The target is the Knr4/Smi1-like domain-containing protein of Methylocaldum marinum.

Target sequence: MTSSREELLRILLPPQSPVDVPSNDDWRLVEQKFGGVPADFRWFVDCYGSGRIDNFLFTFNPASRNPHLNLFTQVDLQLDALRELRSGRTEVVPYSLFPEPHGLLPFALTDNGDVLYWITEGSPNQWRVAINDSREPEWEEYSWTLSELLVRLLTKKARSSIFPKDFPSERPSFEPSLR

Starting minibinder sequence: MEEYEALRLYRIMIKRLNIMQFSSDDNYDSFVEEFKYYFPILKEYFGEDSPEIKKLRKEFEELRKEKE

Backbone model:
Amino acid sequence: MTSSREELLRILLPPQSPVDVPSNDDWRLVEQKFGGVPADFRWFVDCYGSGRIDNFLFTFNPASRNPHLNLFTQVDLQLDALRELRSGRTEVVPYSLFPEPHGLLPFALTDNGDVLYWITEGSPNQWRVAINDSREPEWEEYSWTLSELLVRLLTKKARSSIFPKDFPSERPSFEPSLR
Amino acid sequence: MEEYEALRLYRIMIKRLNIMQFSSDDNYDSFVEEFKYYFPILKEYFGEDSPEIKKLRKEFEELRKEKE
Repeated sequence: MTSSREELLRILLPPQSPVDVPSNDDWRLVEQKFGGVPADFRWFVDCYGSGRIDNFLFTFNPASRNPHLNLFTQVDLQLDALRELRSGRTEVVPYSLFPEPHGLLPFALTDNGDVLYWITEGSPNQWRVAINDSREPEWEEYSWTLSELLVRLLTKKARSSIFPKDFPSERPSFEPSLR
Repeated sequence: MEEYEALRLYRIMIKRLNIMQFSSDDNYDSFVEEFKYYFPILKEYFGEDSPEIKKLRKEFEELRKEKE
């Protein structure tokens, strides 16, 4: 277990009964469609299931039956939206889009409508994170995968200018999503 | 309001409408107030009969039913 995963378990208590924990078959489909995901993303979804991180952030889940939380549905929807933006608008999308090389692959959404993407350069555990501001055409990048990113954000060792000032709360929590 | 601003706000509202059923009651209530503020502005821009306004109205009604 990595130090960031151990630290995250202390900061963000996993639920006793996680919702929509993926099967091995669900993860095999993820590998078929995307070639894999970062190991700590799989670990996070296996441990926590679907839910809200600190009343703000939601990871997508390959096992969710809700299309608004389902990883496969949301990858298609979010990438299609970016392709429309790129093809016919004045707004610049400064990234390739999966399955193009190094393309963005979405994995999370905030309460404000910000989207978190992997920049799929290198092997899955090397993928960086890009965050797109919901209200402005701004992008931020981080060189951490999910577990390290969450530890740094939730302990205030890093701060996103995109996220609201009241994130993180003093006592971060995880709440499972009801089906 | 410019076209890109209206389209961005529309997409943000759709994304938020789709996630609010999983949000806390406080965040849901705050969103409902924000939606009520922006919806008439978007209506003026897109027009009452536009597919954008029809979708926003439908998704908002569905969200409210989920929370009753």

All structures and binding outcomes here are computed predictions, not measurements.

Carrying M20->F/F22->Y, the binder is predicted to attach to the target far less firmly. In the starting design, both residues sit on the binder's first helix, M20 against target D111 and F22 among target F58, N66, L69 and S177. A rigid ring at 20 or an added hydroxyl at 22 may fit poorly, but the variant has no reliable pose to show which. The starting design remains the incumbent, the best so far.

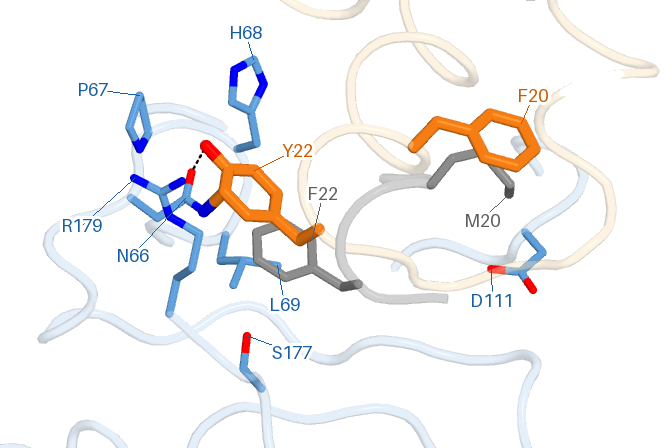
Binder swaps M20->F/F22->Y near target N66, L69, D111 and S177, with old side chains gray, new ones orange and target residues blue. Only one of the repeated predictions is pictured each time, with dashes for its possible hydrogen bonds; the description keeps to bonds found in a majority of the models.

After N18->H/S24->P, the predicted affinity is lower. Binder N18 rests against target H68, while S24, in the loop after the first helix, hydrogen-bonds to target N55. Histidine is bulkier than asparagine and proline cannot donate a hydrogen bond, but the variant's placement is too uncertain to blame either. Neither swap is kept.

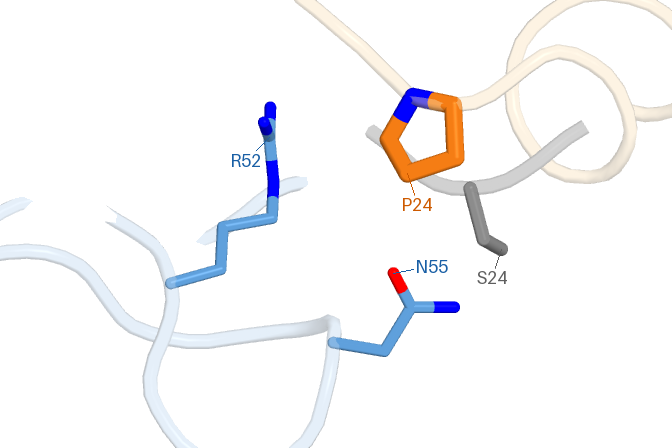
Binder swap S24->P beside target R52 and N55.

According to the prediction, L9->R/N27->Q makes the binder much worse at holding the target. Binder L9 only grazes target R135, so arginine there could bring like charges together. N27, on the second helix, hydrogen-bonds to target N55 and D111, and glutamine's longer reach may misplace the amide. With no dependable pose, both ideas are conjecture. The incumbent stays.

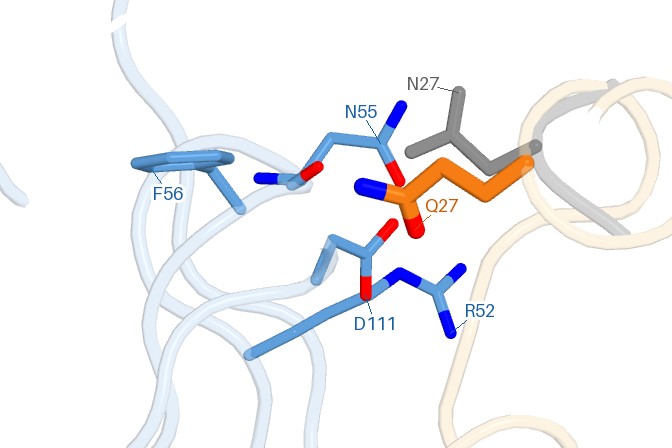
Binder swap N27->Q, overlaid on the earlier pose, with target R52, N55, F56 and D111.

With L7->D/N27->I, the binder is expected to attach far less firmly, and it finds no convincing position. Isoleucine cannot make the side-chain hydrogen bonds that binder N27 offers target N55 and D111. Binder L7 has no steady target contact, though aspartate is a poor helix former and could also contribute. The pair is discarded.

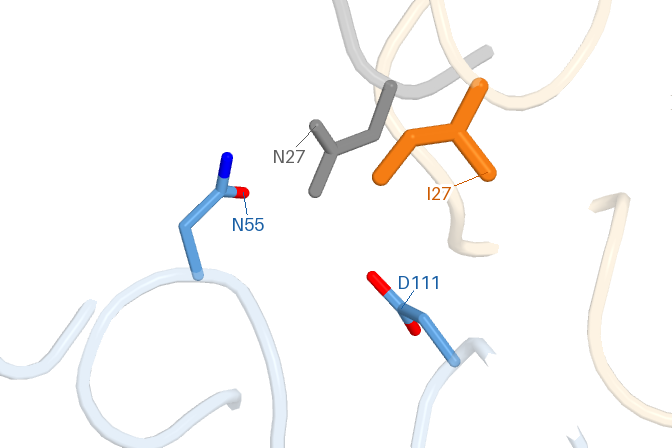
Binder swap N27->I next to target N55 and D111.

After R8->E/S23->L, the computed affinity is much lower. Binder R8, on the first helix, forms a salt bridge with target E91 and hydrogen-bonds to the backbone of target D133 and E136. Glutamate reverses the charge facing this acidic patch, while leucine removes the hydrogen bond from binder loop residue S23 to target D111. The new contacts cannot be modelled reliably, and the incumbent stands.

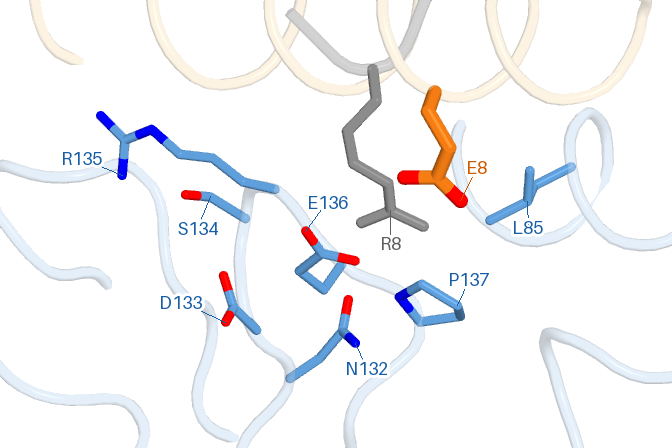
Binder swap R8->E near target L85 and the stretch from N132 to P137.

The prediction is that R8->M/E34->I leaves the binder far worse at holding the target. Methionine retains much of binder R8's length but none of its charge, and isoleucine removes the salt bridge between E34, on the binder's second helix, and target R135. Losing these charge pairs is a plausible cause, though no trustworthy pose confirms it. Both swaps are dropped.

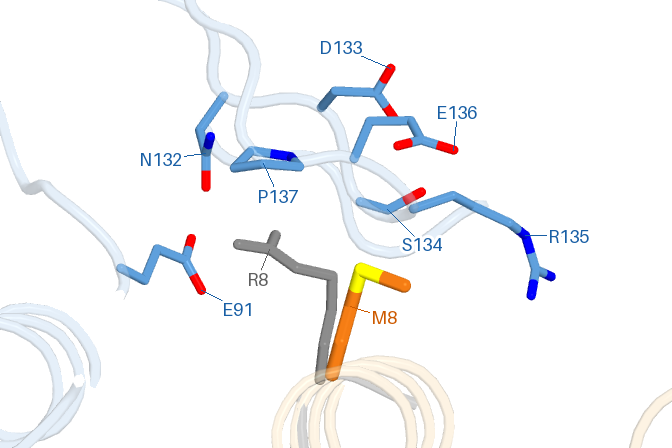
Binder swap R8->M, overlaid on the earlier pose, with target E91 and N132 to P137.

Carrying K15->R/S24->P, the binder is predicted to attach much less firmly. Binder K15, midway along the first helix, lies against target G113 and V115, and arginine preserves its charge. Proline again removes the hydroxyl of binder S24, next to target N55. The pose is unresolved, and the old contacts do not explain so large a decline. The incumbent is unchanged.

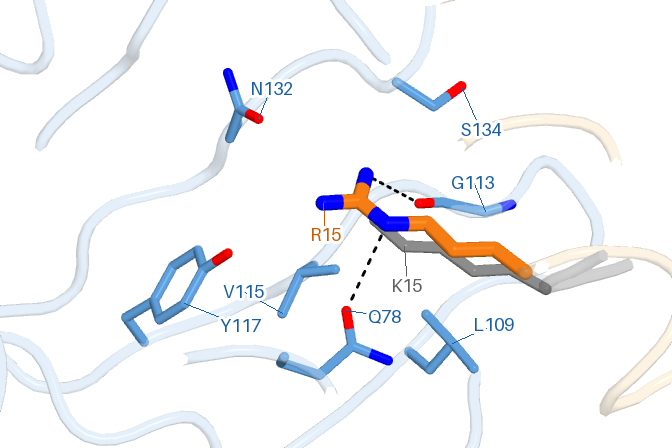
Binder swap K15->R among target Q78, L109, G113, V115 and S134.

After N18->T/I19->M, the modelled affinity is far lower. Binder N18 touches target H68, and I19 lies on the hydrophobic target residues F58 and L109. Threonine is less comfortable in a helix, and flexible methionine may fit that patch less snugly than isoleucine. Without a credible pose the effects cannot be separated, and neither swap is retained.

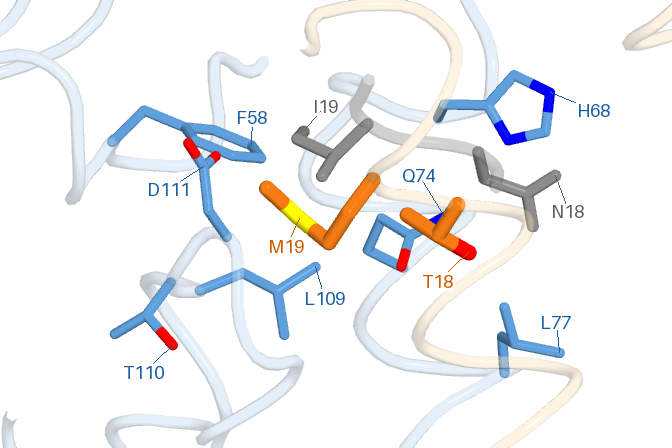
Binder swaps N18->T/I19->M near target F58, H68 and L109.

According to the prediction, R11->Y/M20->R makes the binder worse at holding the target. On the first helix, binder R11 only brushes target L85 and E91, whereas tyrosine meets target A81 and hydrogen-bonds to E84. Arginine at 20 trades methionine's contact with target D111 for a hydrogen bond to target H68. The whole binder shifts, however, and its R8, R16 and F22 lose their links to target E91, the D111 backbone and F58, respectively. These losses probably outweigh the gains. The incumbent stays.

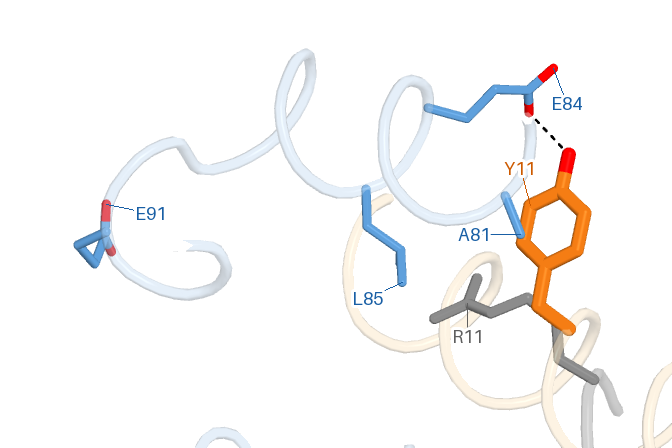
Binder swap R11->Y with target A81, E84, L85 and E91.

With L9->Y/S24->N, the binder is expected to attach less firmly. Tyrosine adds bulk where binder L9 scarcely reaches target R135, and asparagine may not reproduce the hydrogen bond from binder S24 to target N55. No well-defined pose emerges to test either idea, and the pair is set aside.

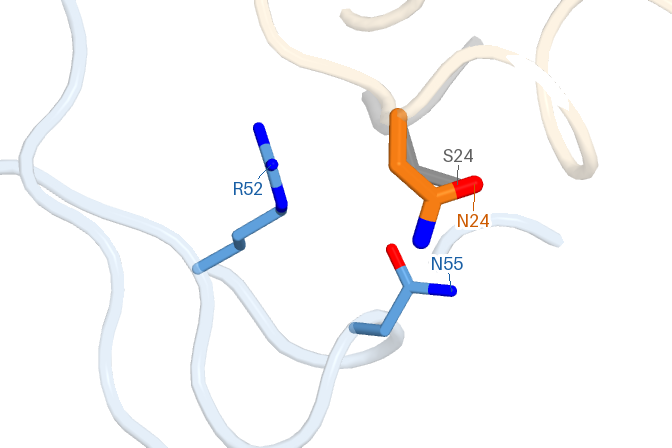
Binder swap S24->N, overlaid on the earlier pose, beside target R52 and N55.

After N27->K/K58->E, the predicted affinity is much higher. Like asparagine, lysine at binder position 27 hydrogen-bonds to the backbone of target N55, but it also lies along target N55 and D111 and forms a salt bridge with the latter. Nearby, binder I19 gains contact with D111 as M20 loses it. Position 58, on the binder's third helix, has no steady target contact before or after, so the new charge pair is the likelier cause, although the swaps are not tested apart. This variant becomes the incumbent.

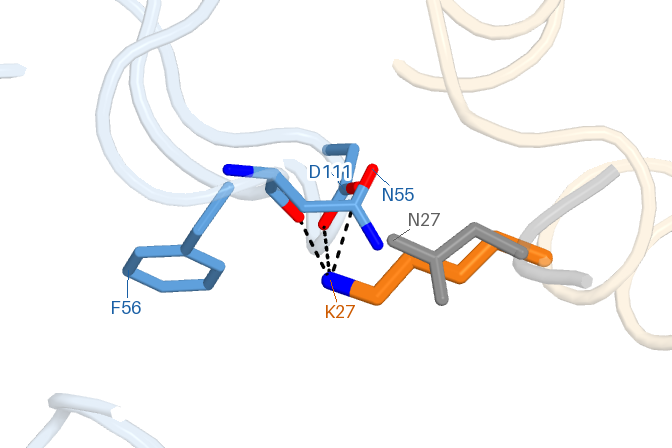
Binder swap N27->K with target N55, F56 and D111.

In the model, F22->Y/E34->I makes the binder far worse than the new incumbent at holding the target. Tyrosine adds a hydroxyl where binder F22 meets target F58 and L69, and isoleucine removes the salt bridge from binder E34 to target R135. Each swap has already appeared in another unfavorable pair, and with no reliable pose either could be responsible. Neither is kept.

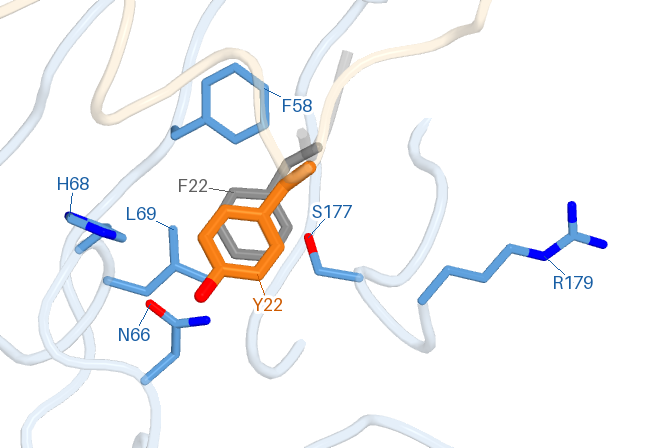
Binder swap F22->Y, overlaid on the earlier pose, among target F58, N66, H68 and L69.

Carrying R8->Y/S23->D, the binder is predicted to attach far less firmly. Tyrosine cannot replace the salt bridge from binder R8 to target E91, and aspartate puts a negative charge where binder S23 hydrogen-bonds to acidic target D111. The pose is again uncertain, but every replacement of R8 has accompanied a steep decline, which suggests that arginine matters here. The incumbent stands.

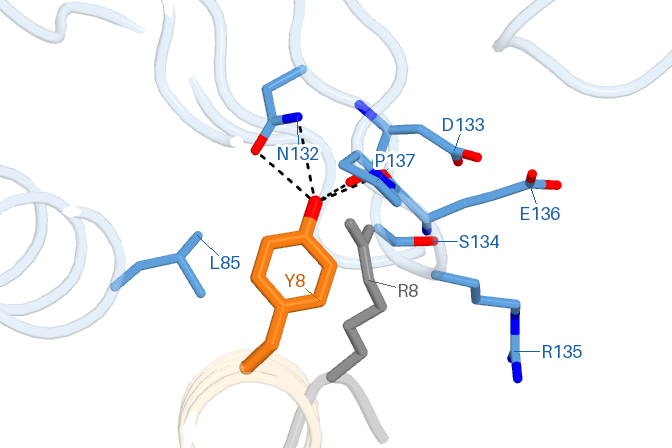
Binder swap R8->Y near target L85 and N132 to P137.

After R11->H/K15->R, the computed affinity is higher. Binder position 11 gives up contact with target L85 to touch A81 and hydrogen-bond to E84. Arginine at 15 keeps lysine's contacts with target L109, G113 and V115, and exchanges a hydrogen bond to target S134 for bonds to Q78 and the G113 backbone. Its broad guanidinium group seems suited to bridging these partners. Binder R8 loses its salt bridge to target E91, yet the pair is carried forward, so the earlier decline with K15->R evidently depended on context.

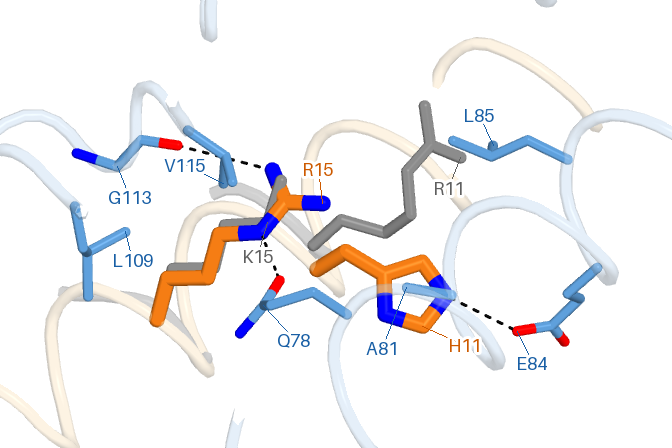
Binder swaps R11->H/K15->R with target Q78, A81, E84, G113 and V115.

According to the prediction, N18->Q/M20->N makes the binder much worse at holding the target. Glutamine at 18 still touches target H68, but the shorter asparagine loses the contact that binder M20 has with target D111 in the incumbent. Binder I19 also leaves D111, and F22 loses its backbone hydrogen bond to target R52. The end of the first helix appears to seat less well, despite a new contact between binder Q21 and target F58. The swaps are dropped.

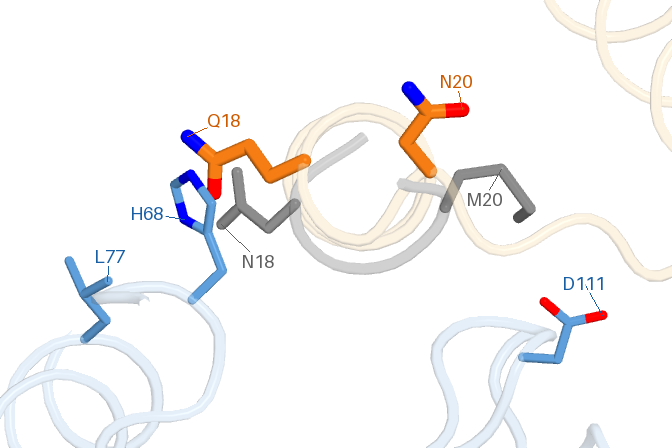
Binder swaps N18->Q/M20->N near target H68, L77 and D111.

With I12->A/S23->F, the binder is expected to attach more firmly. Binder S23 hydrogen-bonds to target R52 and D111, whereas phenylalanine spreads across target R52, N55, F56, F58 and D111, probably burying enough surface to repay the lost bonds. On the first helix, I12 rests on target S134, which alanine only skims. The extra room may help binder R8, which regains its salt bridge with target E91 and hydrogen-bonds to N132. Either swap could contribute, and both enter the incumbent.

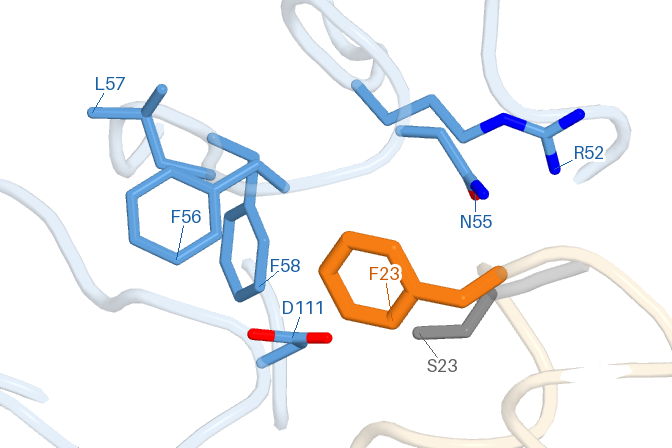
Binder swap S23->F against target R52, N55, F56, F58 and D111.

After N18->Q/S24->P, the predicted affinity is about the same. Glutamine maintains the contact with target H68, and proline rests against target N55 without the hydrogen bonds of binder S24. Those bonds therefore seem dispensable in this background. The tolerance of N18->Q also points to M20->N as the likelier cause when those two are paired. With no clear gain, the incumbent stays.

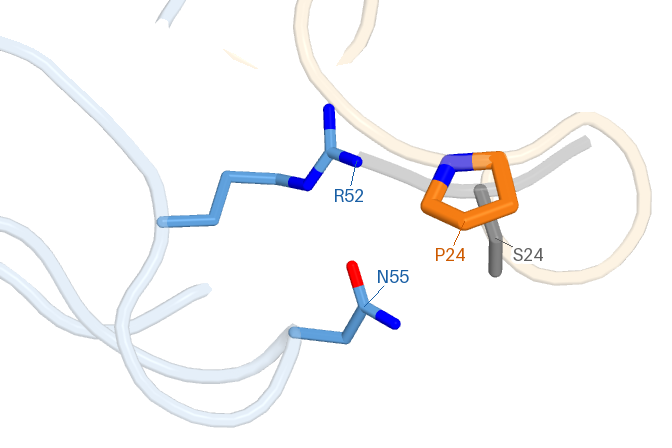
Binder swap S24->P shown with target R52 and N55.

The prediction is that K27->S/Y38->D leaves the binder far worse at holding the target. Serine still hydrogen-bonds to target D111, but loses binder K27's salt bridge there and its bond to the target N55 backbone. Further along the second helix, aspartate turns binder Y38's hydrogen bond with target R135 into a salt bridge, while binder R8 loses its own with target E91. The new charge pair apparently cannot offset these losses, and neither swap is kept.

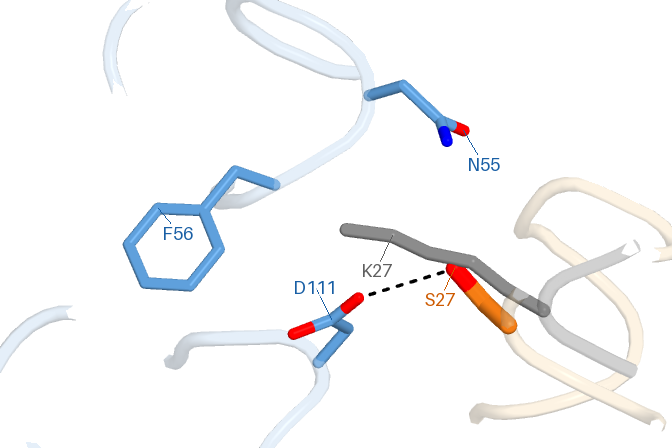
Binder swap K27->S with target N55, F56 and D111.

The best design overall carries R11->H/I12->A/K15->R/S23->F/N27->K/K58->E. It is predicted to bind far better than the start, with a confidently modelled interface.

Final sequence: MEEYEALRLYHAMIRRLNIMQFFSDDKYDSFVEEFKYYFPILKEYFGEDSPEIKKLREEFEELRKEKE

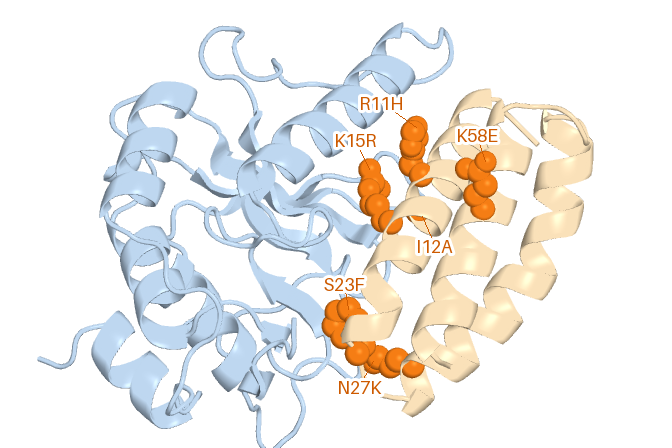
The final complex, with the target pale blue, the binder pale orange and side chains that differ from the start as orange spheres.

The predictions favor a binder that meets this target's acidic residues with long, positive side chains: arginine at 8 for target E91 and the backbone of D133 and E136, and lysine at 27 for target D111 and the N55 backbone. Along the first helix they favor histidine at 11 and arginine at 15, hydrogen-bonding to target E84, Q78 and G113, with binder R16 engaging the target D111 backbone and a small residue accepted at 12.

They also favor hydrophobic cover where that helix ends, with binder I19 on target F58, M20 against D111, F22 on H68 and L69, and F23 across F56 and F58. Binder positions 18 and 24 allow some variation in the final background. The changes they suggest avoiding are replacing binder R8, putting tyrosine at 22 or an acid at 23, shortening M20 or K27, and adding contacts that shift the established pose. Because every swap comes with a partner, these preferences for individual positions remain inferences.